# A minibinder on a pRiA4b ORF-3 family protein

The surface this binder covered was made mostly of loops. It combined a largely nonpolar stretch (Tyr45, His46, Met47, Phe110 and Leu207) with an acidic patch (Glu43, Asp109, Asp112 and Asp144) and Trp172. It belonged to a plasmid pRiA4b ORF-3 family protein from a Saprospiraceae bacterium. All structures and binding effects here are model predictions, and experiments might disagree.

Target sequence: MAFQFKIQLAGMTDPKIWREFVVNENITFHDFHYIIQICMGWENYHMYQFSPTGYGSYPCMELKTSDSDAEFSPISNLKKGYELTYDSSKAKLSDYFSAKGQKITYIYDFGDDWKHVISLKKIWPDATDHPMVVAGGGKCPPEDCGGVWGYENLIKTVSDPKDPEYEDMREWLGMKEGDVWDAEEFDMVEVNKGLGQNKSELFINGLE

Starting sequence of the 76-residue binder: MSRNMTPDQLIKEIRILAKLFDQFPDDFEDFREELGIDRDFSTGYIEDMSDEELYDFYKAVRPVNRRFRKYLRKLR

Backbone model:
């Protein structure tokens, strides 16, 4: 089976930033994280988690690393509904998701606190050959721009030549003279091209 | 702000951000002064920091990592 999800960035309304995409049910939550990074346009340089309602809610899926000292529960407990911590590299989407309308919270970057609500919109009887994005809106906030508040300030600053930070902000973004920051831009073709590539070709790895 | 990270979360985040510094130590030379670290820096030393020192170091590392990533792209 394949799952169709909608992901939407919490706290953004002008524009709303969202994607709709299709993945196989048997991928891990760590694979799901990689697909989300590509769909959003982020560089995988921060920690993440999946949980029902965010920090302090369970079950929690996060990556177990060699220096993790948290206790991770066997995946069989996730299937039984136990509200514990699980290794996202082993927990599969089908261990948690089973019905249309189920949701999970995805948090990327615990400093900038990019929270997302992910909703299971449709279950397809057949698997897909590869993950694909099918709809979306809103340009992804740049890495390290200071969360929702930082991005709201960035949008205002980058479009106002009278702002004292205008030139510095545009240089920070790598914008050339005459470039416009289109906060509503979403390039579905480019995202789907990225979803077809090898992970090692896309990321200079911060988080494995 | 949204929340306080635990010391263990801060250490992990700093190690993720500092991977580029270890991969490209000669190119990183011009950036290390902002972090107050020597050329022989090892992220292992951050485990001995106080909670306040650790948080201050994390806040300093983030913008340096971003500028260093942009610097490396220009070399491409």
């Amino acid at each position: 089976m394949a799952f169709q999800f909608k992901i939407q960035l919490a706290g953004m309304t002008d524009p709303k930033i969202w994607r709709e995409f299709v993945v196989n049910e048997n991928i891990t939550f760590h694979d799901f994280h990689y697909i989300i990074q590509i769909c959003m346009g982020w560089e995988n340089y921060h920690m993440y988690q999946f949980s029902p309602t965010g920090y302090g809610s369970y079950p929690c899926m996060e990556l177990k690393t060699s220096d993790s000292d948290a206790e991770f529960s066997p995946i069989s407990n996730l299937k039984k509904g136990y509200e514990l911590t699980y290794d996202s590299s082993k927990a599969k989407l089908s261990d948690y998701f089973s019905a249309k309308g189920q949701k999970i919270t995805y948090i990327y970057d615990f400093g900038d606190d990019w929270k997302h609500v992910i909703s299971l919109k449709k279950i397809w009887p057949d698997a897909t050959d590869h993950p694909m994005v099918v709809a979306g809106g809103g340009k992804c906030p740049p890495e390290d721009c200071g969360g929702v508040w930082g991005y709201e300030n960035l949008i205002k600053t980058v479009s106002d030549p009278k702002d004292p930070e205008y030139e510095d902000m545009r240089e920070w973004l790598g914008m050339k003279e005459g470039d416009v920051w289109d906060a509503e831009e979403f390039d579905m073709v480019e995202v789907n091209k990225g979803l077809g590539q090898n992970k090692s070709e896309l990321f200079i790895n911060g988080l494995e | 702000m949204s929340r306080n990270m635990t010391p263990d979360q801060l250490i992990k985040e700093i190690r993720i951000l500092a991977k580029l510094f270890d991969q490209f130590p000669d190119d990183f030379e011009d950036f290390r002064e902002e972090l107050g670290i020597d050329r022989d820096f090892s992220t292992g030393y951050i485990e001995d920091m106080s909670d306040e020192e650790l948080y201050d170091f994390y806040k300093a590392v983030r913008p340096v990592n971003r500028r260093f990533r942009k610097y490396l792209r220009k070399l491409r």

The binder's helix 1 lay on the nonpolar stretch, and helix 3 faced the acids. Each round mutated the best binder so far, called the reference.

## The edges at Asn205 and Trp172

In round 1, glutamine 23 to lysine with arginine 66 to asparagine was predicted to improve binding greatly. Gln23 in helix 1 had lacked a steady partner, whereas Lys23 hydrogen-bonded to the backbone of target Ile204 and lay against Asn205. In helix 3, Arg66 had touched target Trp172 and bonded to its backbone. Asn66 stayed against Trp172 and hydrogen-bonded to it, to Asp144 and to the Glu143 backbone, perhaps because a short amide fitted this polar site more closely. Either mutation could have contributed, and both entered the reference.

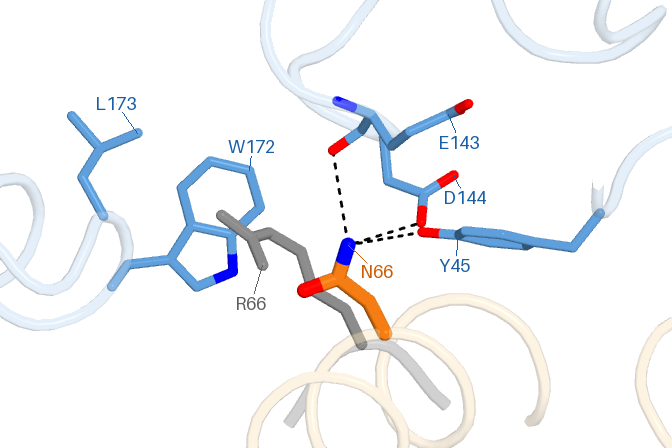
Arginine 66 to asparagine near target Glu143, Asp144 and Trp172, with the old side chain gray, the new one orange and target residues blue. Only one of the repeated predictions is pictured each time, with dashes for its possible hydrogen bonds; the text counts only contacts that most of the models share.

## Helix 1 at His46 and Met47

Once lysine 12 to arginine and glutamate 13 to arginine were made in round 2, the predicted interaction was severely undermined. Lys12 had rested on target Met47, while Glu13 had nestled against His46 and Met47, hydrogen-bonding to the histidine and the methionine's backbone. Arginine probably could not replace Glu13 as a hydrogen-bond acceptor, although it removed a like-charge pairing with target Asp109. The variant had no reliable placement, so its contacts were unknown.

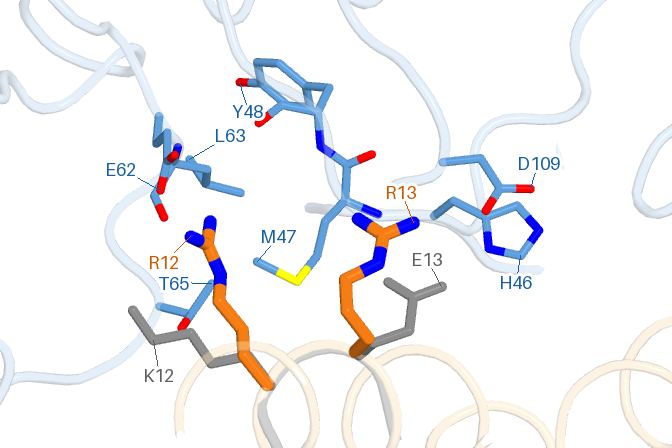
Lysine 12 to arginine and glutamate 13 to arginine, overlaid on the earlier pose near target His46, Met47 and Asp109.

Round 3, glutamate 13 to aspartate with asparagine 66 to methionine, stood far below the reference in predicted binding. The model could not place it confidently. Aspartate kept the charge but may have been too short to reach target His46 and Met47, while methionine lacked the amide that Asn66 used around Asp144.

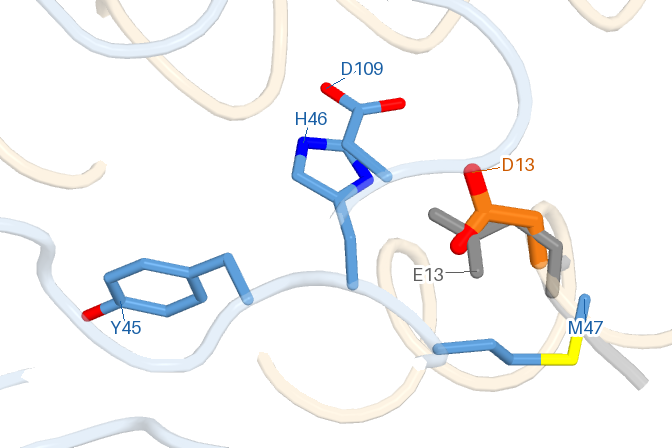
Glutamate 13 to aspartate beside target His46, Met47 and Asp109.

The model said that round 4, serine 2 to arginine with glutamate 13 to valine, greatly weakened the interface. Again the pose was uncertain. Ser2, in the N-terminal loop, had only grazed target Asp113, so suspicion fell on Val13, whose side chain cannot hydrogen-bond.

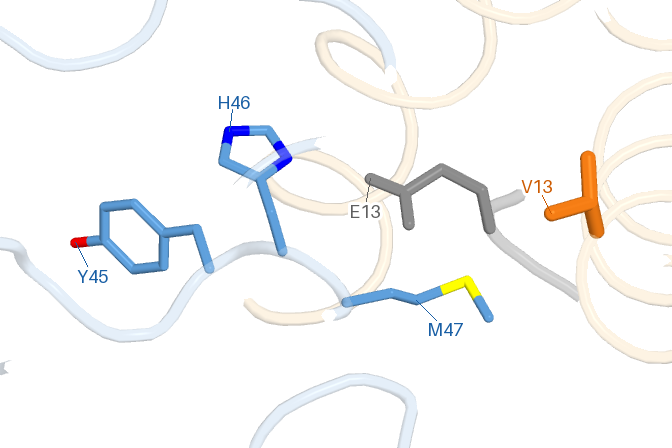
Glutamate 13 to valine beside target Tyr45, His46 and Met47.

## Around Tyr45 and Tyr55

In round 5, leucine 17 to phenylalanine with lysine 70 to arginine was predicted to impair binding. Leu17 in helix 1 had skimmed target Tyr45 and His46. Phe17 pressed on both, but binder Ile16 lost Met47 and Leu20 lost Asn205, suggesting that the ring displaced its neighbors. In helix 3, Arg70 kept the lysine's bond to the target Trp172 backbone but not its packing.

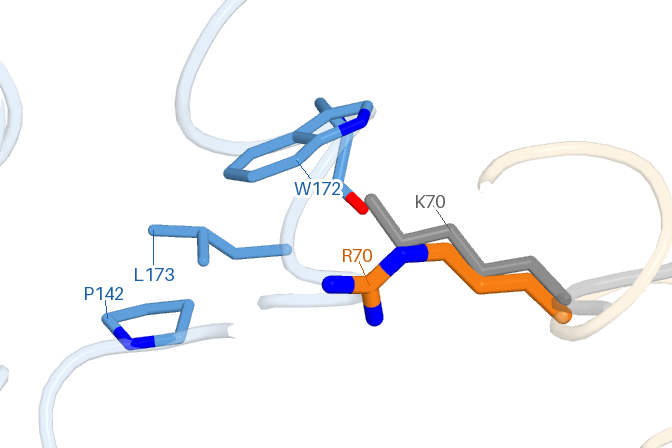
Lysine 70 to arginine near target Pro142, Trp172 and Leu173.

With arginine 3 to lysine and isoleucine 16 to glycine in round 6, the modelled interaction was undermined. Position 3 in the N-terminal loop shifted from target Tyr55 to Asp113. Ile16 had sat against target Tyr45, Met47 and Leu207, whereas Gly16 only brushed Leu207. Glycine removes nonpolar surface and tends to destabilize helices, costs that new contacts by binder Met5, Lys12 and Glu13 apparently did not repay.

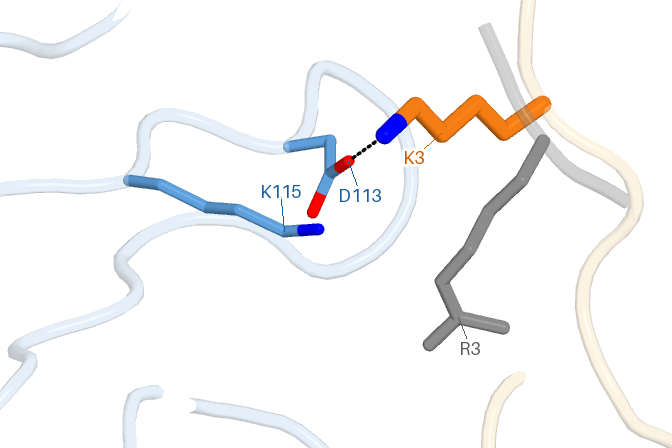
Arginine 3 to lysine near target Asp113 and Lys115, with the old binder overlaid on the new pose.

Round 7, methionine 1 to arginine with leucine 17 to glutamine, roughly matched the reference in predicted binding and was not kept. Arg1, like Met1, hardly reached target Asp113. Gln17 added a hydrogen bond to the target Tyr45 backbone and binder Lys12 one to Ser68, but binder Glu13 and Ile16 stopped packing on Met47. Gains and losses may have cancelled.

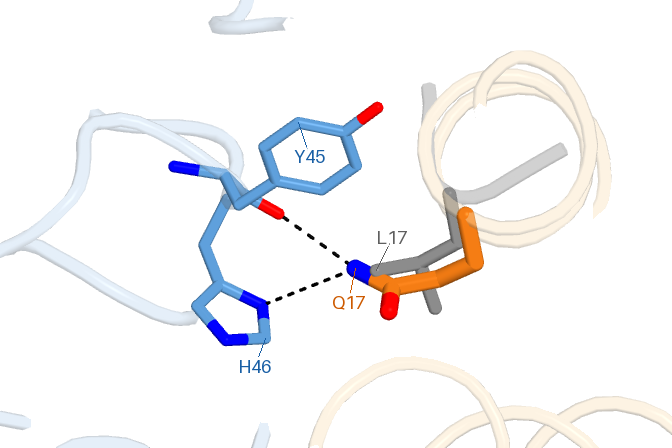
Leucine 17 to glutamine beside target Tyr45 and His46.

According to the model, round 8, arginine 3 to leucine with methionine 5 to glutamine, sharply weakened the interface. Leu3 gave up target Tyr55, and binder Phe24 lost Ile204. Yet Gln5 kept the methionine's contact with target Phe110 and added hydrogen bonds to the Phe110 and Gly111 backbone, while binder Gln9 picked up Tyr55. These contacts did not explain so large a drop.

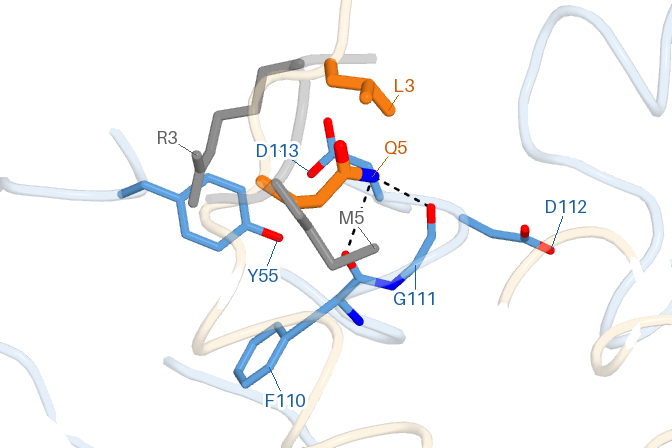
Arginine 3 to leucine and methionine 5 to glutamine near target Tyr55, Phe110 and Gly111, with the old binder overlaid on the new pose.

## Along helix 1 and across to the acidic patch

In round 9, glutamate 13 to isoleucine with lysine 19 to aspartate severely impaired predicted binding, leaving no dependable pose. Isoleucine could not supply the glutamate's hydrogen bonds to target His46 and Met47. Lys19 had scarcely touched target Asn205, though an aspartate there may have been unwelcome near an acidic surface.

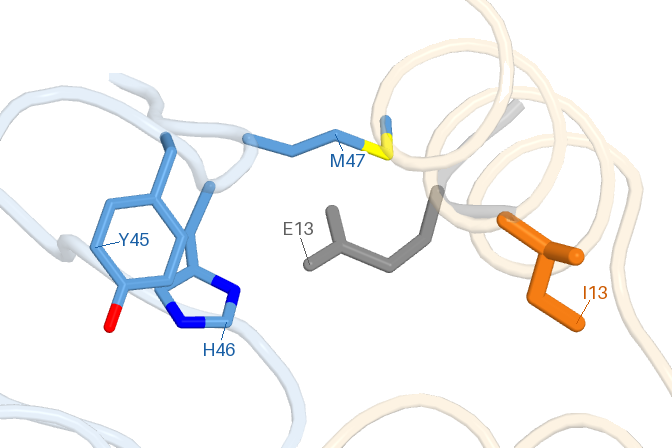
Glutamate 13 to isoleucine, overlaid on the earlier pose beside target Tyr45, His46 and Met47.

After lysine 12 to tyrosine and glutamate 13 to methionine in round 10, the predicted interaction was badly undermined, and the placement was again uncertain. Both new residues could in principle pack on target Met47, as their predecessors had. Methionine offered roughly glutamate's reach without its carboxylate, hinting that length alone was insufficient.

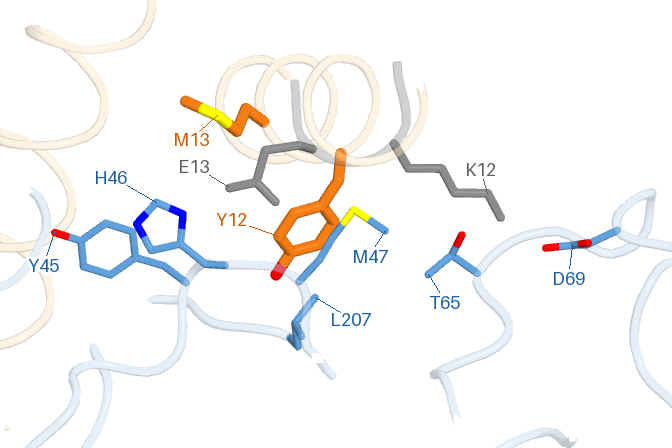
Lysine 12 to tyrosine and glutamate 13 to methionine, overlaid on the earlier pose near target His46, Met47 and Leu207.

Round 11, isoleucine 16 to glycine with serine 42 to histidine, fell below the reference in computed binding. Binder loop position 42 had no steady target contact before or after. Gly16 again surrendered the packing on target Tyr45, Met47 and Leu207, and binder Lys23 and Phe24 lost their contacts with Ile204. A similar result with a different companion mutation pointed to the glycine.

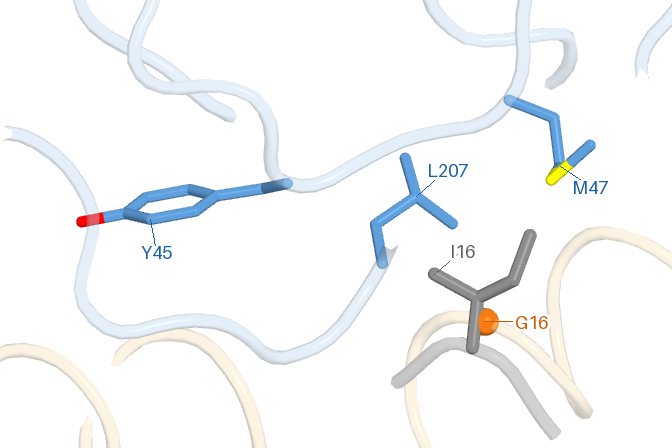
Isoleucine 16 to glycine among target Tyr45, Met47 and Leu207.

The model indicated that round 12, leucine 20 to lysine with arginine 62 to glutamine, greatly weakened the interface, and it found no trustworthy pose. Leu20 in helix 1 had leaned on target Ile204 and Asn205, where a charge might be hard to bury. Arg62 in helix 3 had formed salt bridges with target Asp109, Asp112 and Asp144, which neutral glutamine cannot do. Either change could have been responsible.

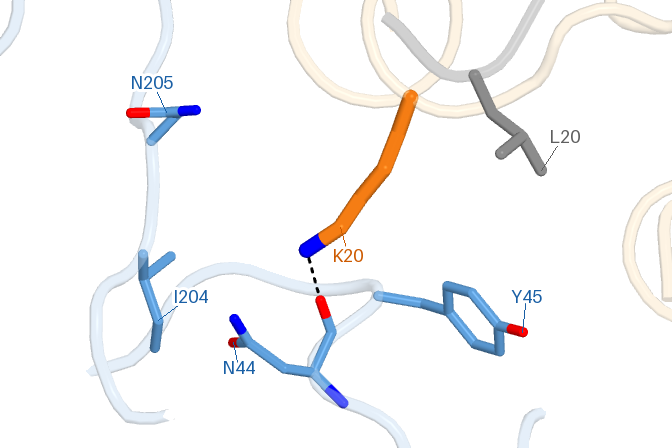
Leucine 20 to lysine near target Tyr45, Ile204 and Asn205.

## The Phe110 loop and the face of helix 3

In round 13, serine 2 to asparagine with isoleucine 16 to leucine was predicted to improve binding. Where Ser2 had grazed target Asp113, Asn2 hydrogen-bonded to the Phe110 backbone and paired its own backbone with that of Gly111. Binder Met1 and Met5 also settled on Gly111, and Glu13 bonded to the Phe110 backbone, although Lys23 lost its bond to Ile204. Leu16 kept the isoleucine's target partners and added His46, perhaps because it branches farther from the backbone. The two effects could not be separated, and both mutations joined the reference.

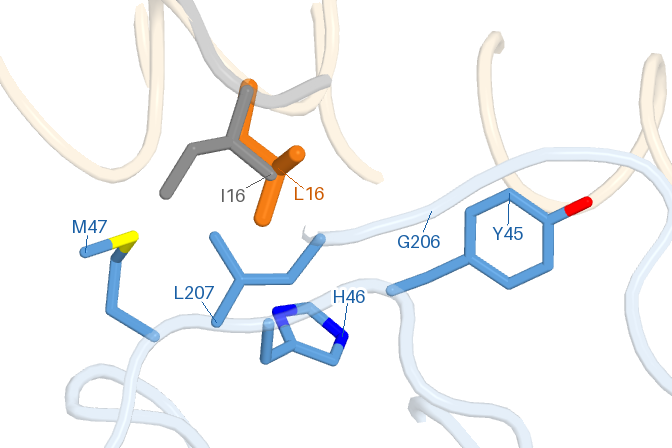
Isoleucine 16 to leucine among target Tyr45, His46, Met47 and Leu207.

Once asparagine 65 to histidine and arginine 73 to lysine were made in round 14, the predicted interaction was about the same, and the reference stayed. In helix 3, His65 reached target Tyr45 where Asn65 had no steady partner, but binder Asn66 lost its bond to the Glu143 backbone. Lys73 kept the salt bridge to target Glu43, suggesting that either positive residue served.

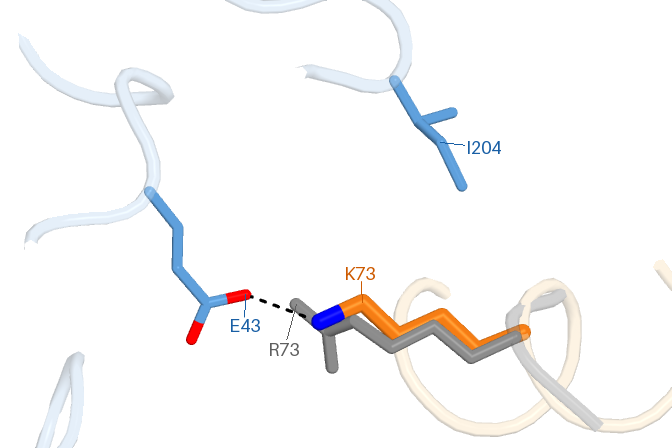
Arginine 73 to lysine near target Glu43 and Ile204.

Round 15, methionine 5 to phenylalanine with lysine 70 to methionine, was predicted to underperform the reference. Phe5 covered target Phe110 and Gly111 as Met5 had, but binder Met1 lost its packing on Gly111 and Asn2 its backbone pairing, so the ring may have shifted the loop. Met70, lacking lysine's amine, lost the hydrogen bond to the target Trp172 backbone. New contacts by binder Asn4, Gln9 and Lys12 apparently did not compensate.

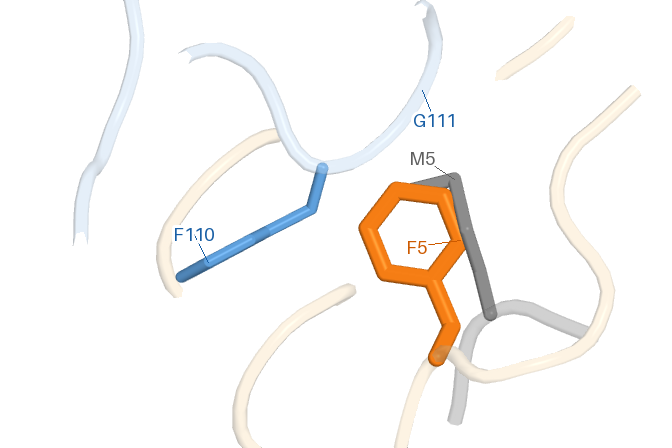
Methionine 5 to phenylalanine beside target Phe110 and Gly111.

## What this target wants from a binder

The best design came from round 13 and was predicted to bind far better than the start. It carried serine 2 to asparagine, isoleucine 16 to leucine, glutamine 23 to lysine and arginine 66 to asparagine.

Final sequence: MNRNMTPDQLIKEIRLLAKLFDKFPDDFEDFREELGIDRDFSTGYIEDMSDEELYDFYKAVRPVNNRFRKYLRKLR

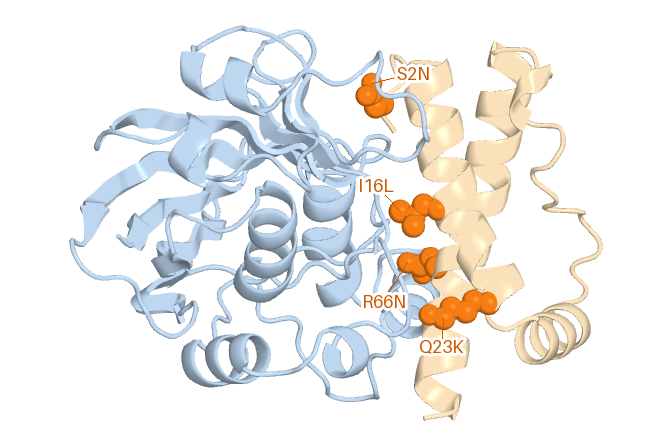
The final complex, with the target pale blue, the binder pale orange and side chains that differ from the start as orange spheres.

In helix 1, the predictions favored glutamate at binder position 13, bonding to target His46 and the Met47 backbone. Every replacement left the pose uncertain, though none was tested alone. They also favored leucines at 16 and 20 over the target's Tyr45 region, and lysine at 23 beside Asn205.

In helix 3, the favored design set Arg62, Arg69 and a positive residue at 73 against the target's acids, although Arg69 was never varied. Asn66 bonded to target Asp144 and Trp172, and Lys70 to the Trp172 backbone. At the N-terminus, Asn2 and Met5 held target Phe110 and Gly111.

The predictions argued against replacing Glu13 or putting glycine at 16. More tentatively, they discouraged aromatic rings at 5 and 17, a charge at 20, and neutral residues at 62 and 70. Added contacts often came with losses elsewhere, so the favored changes were those that largely preserved the surrounding interface.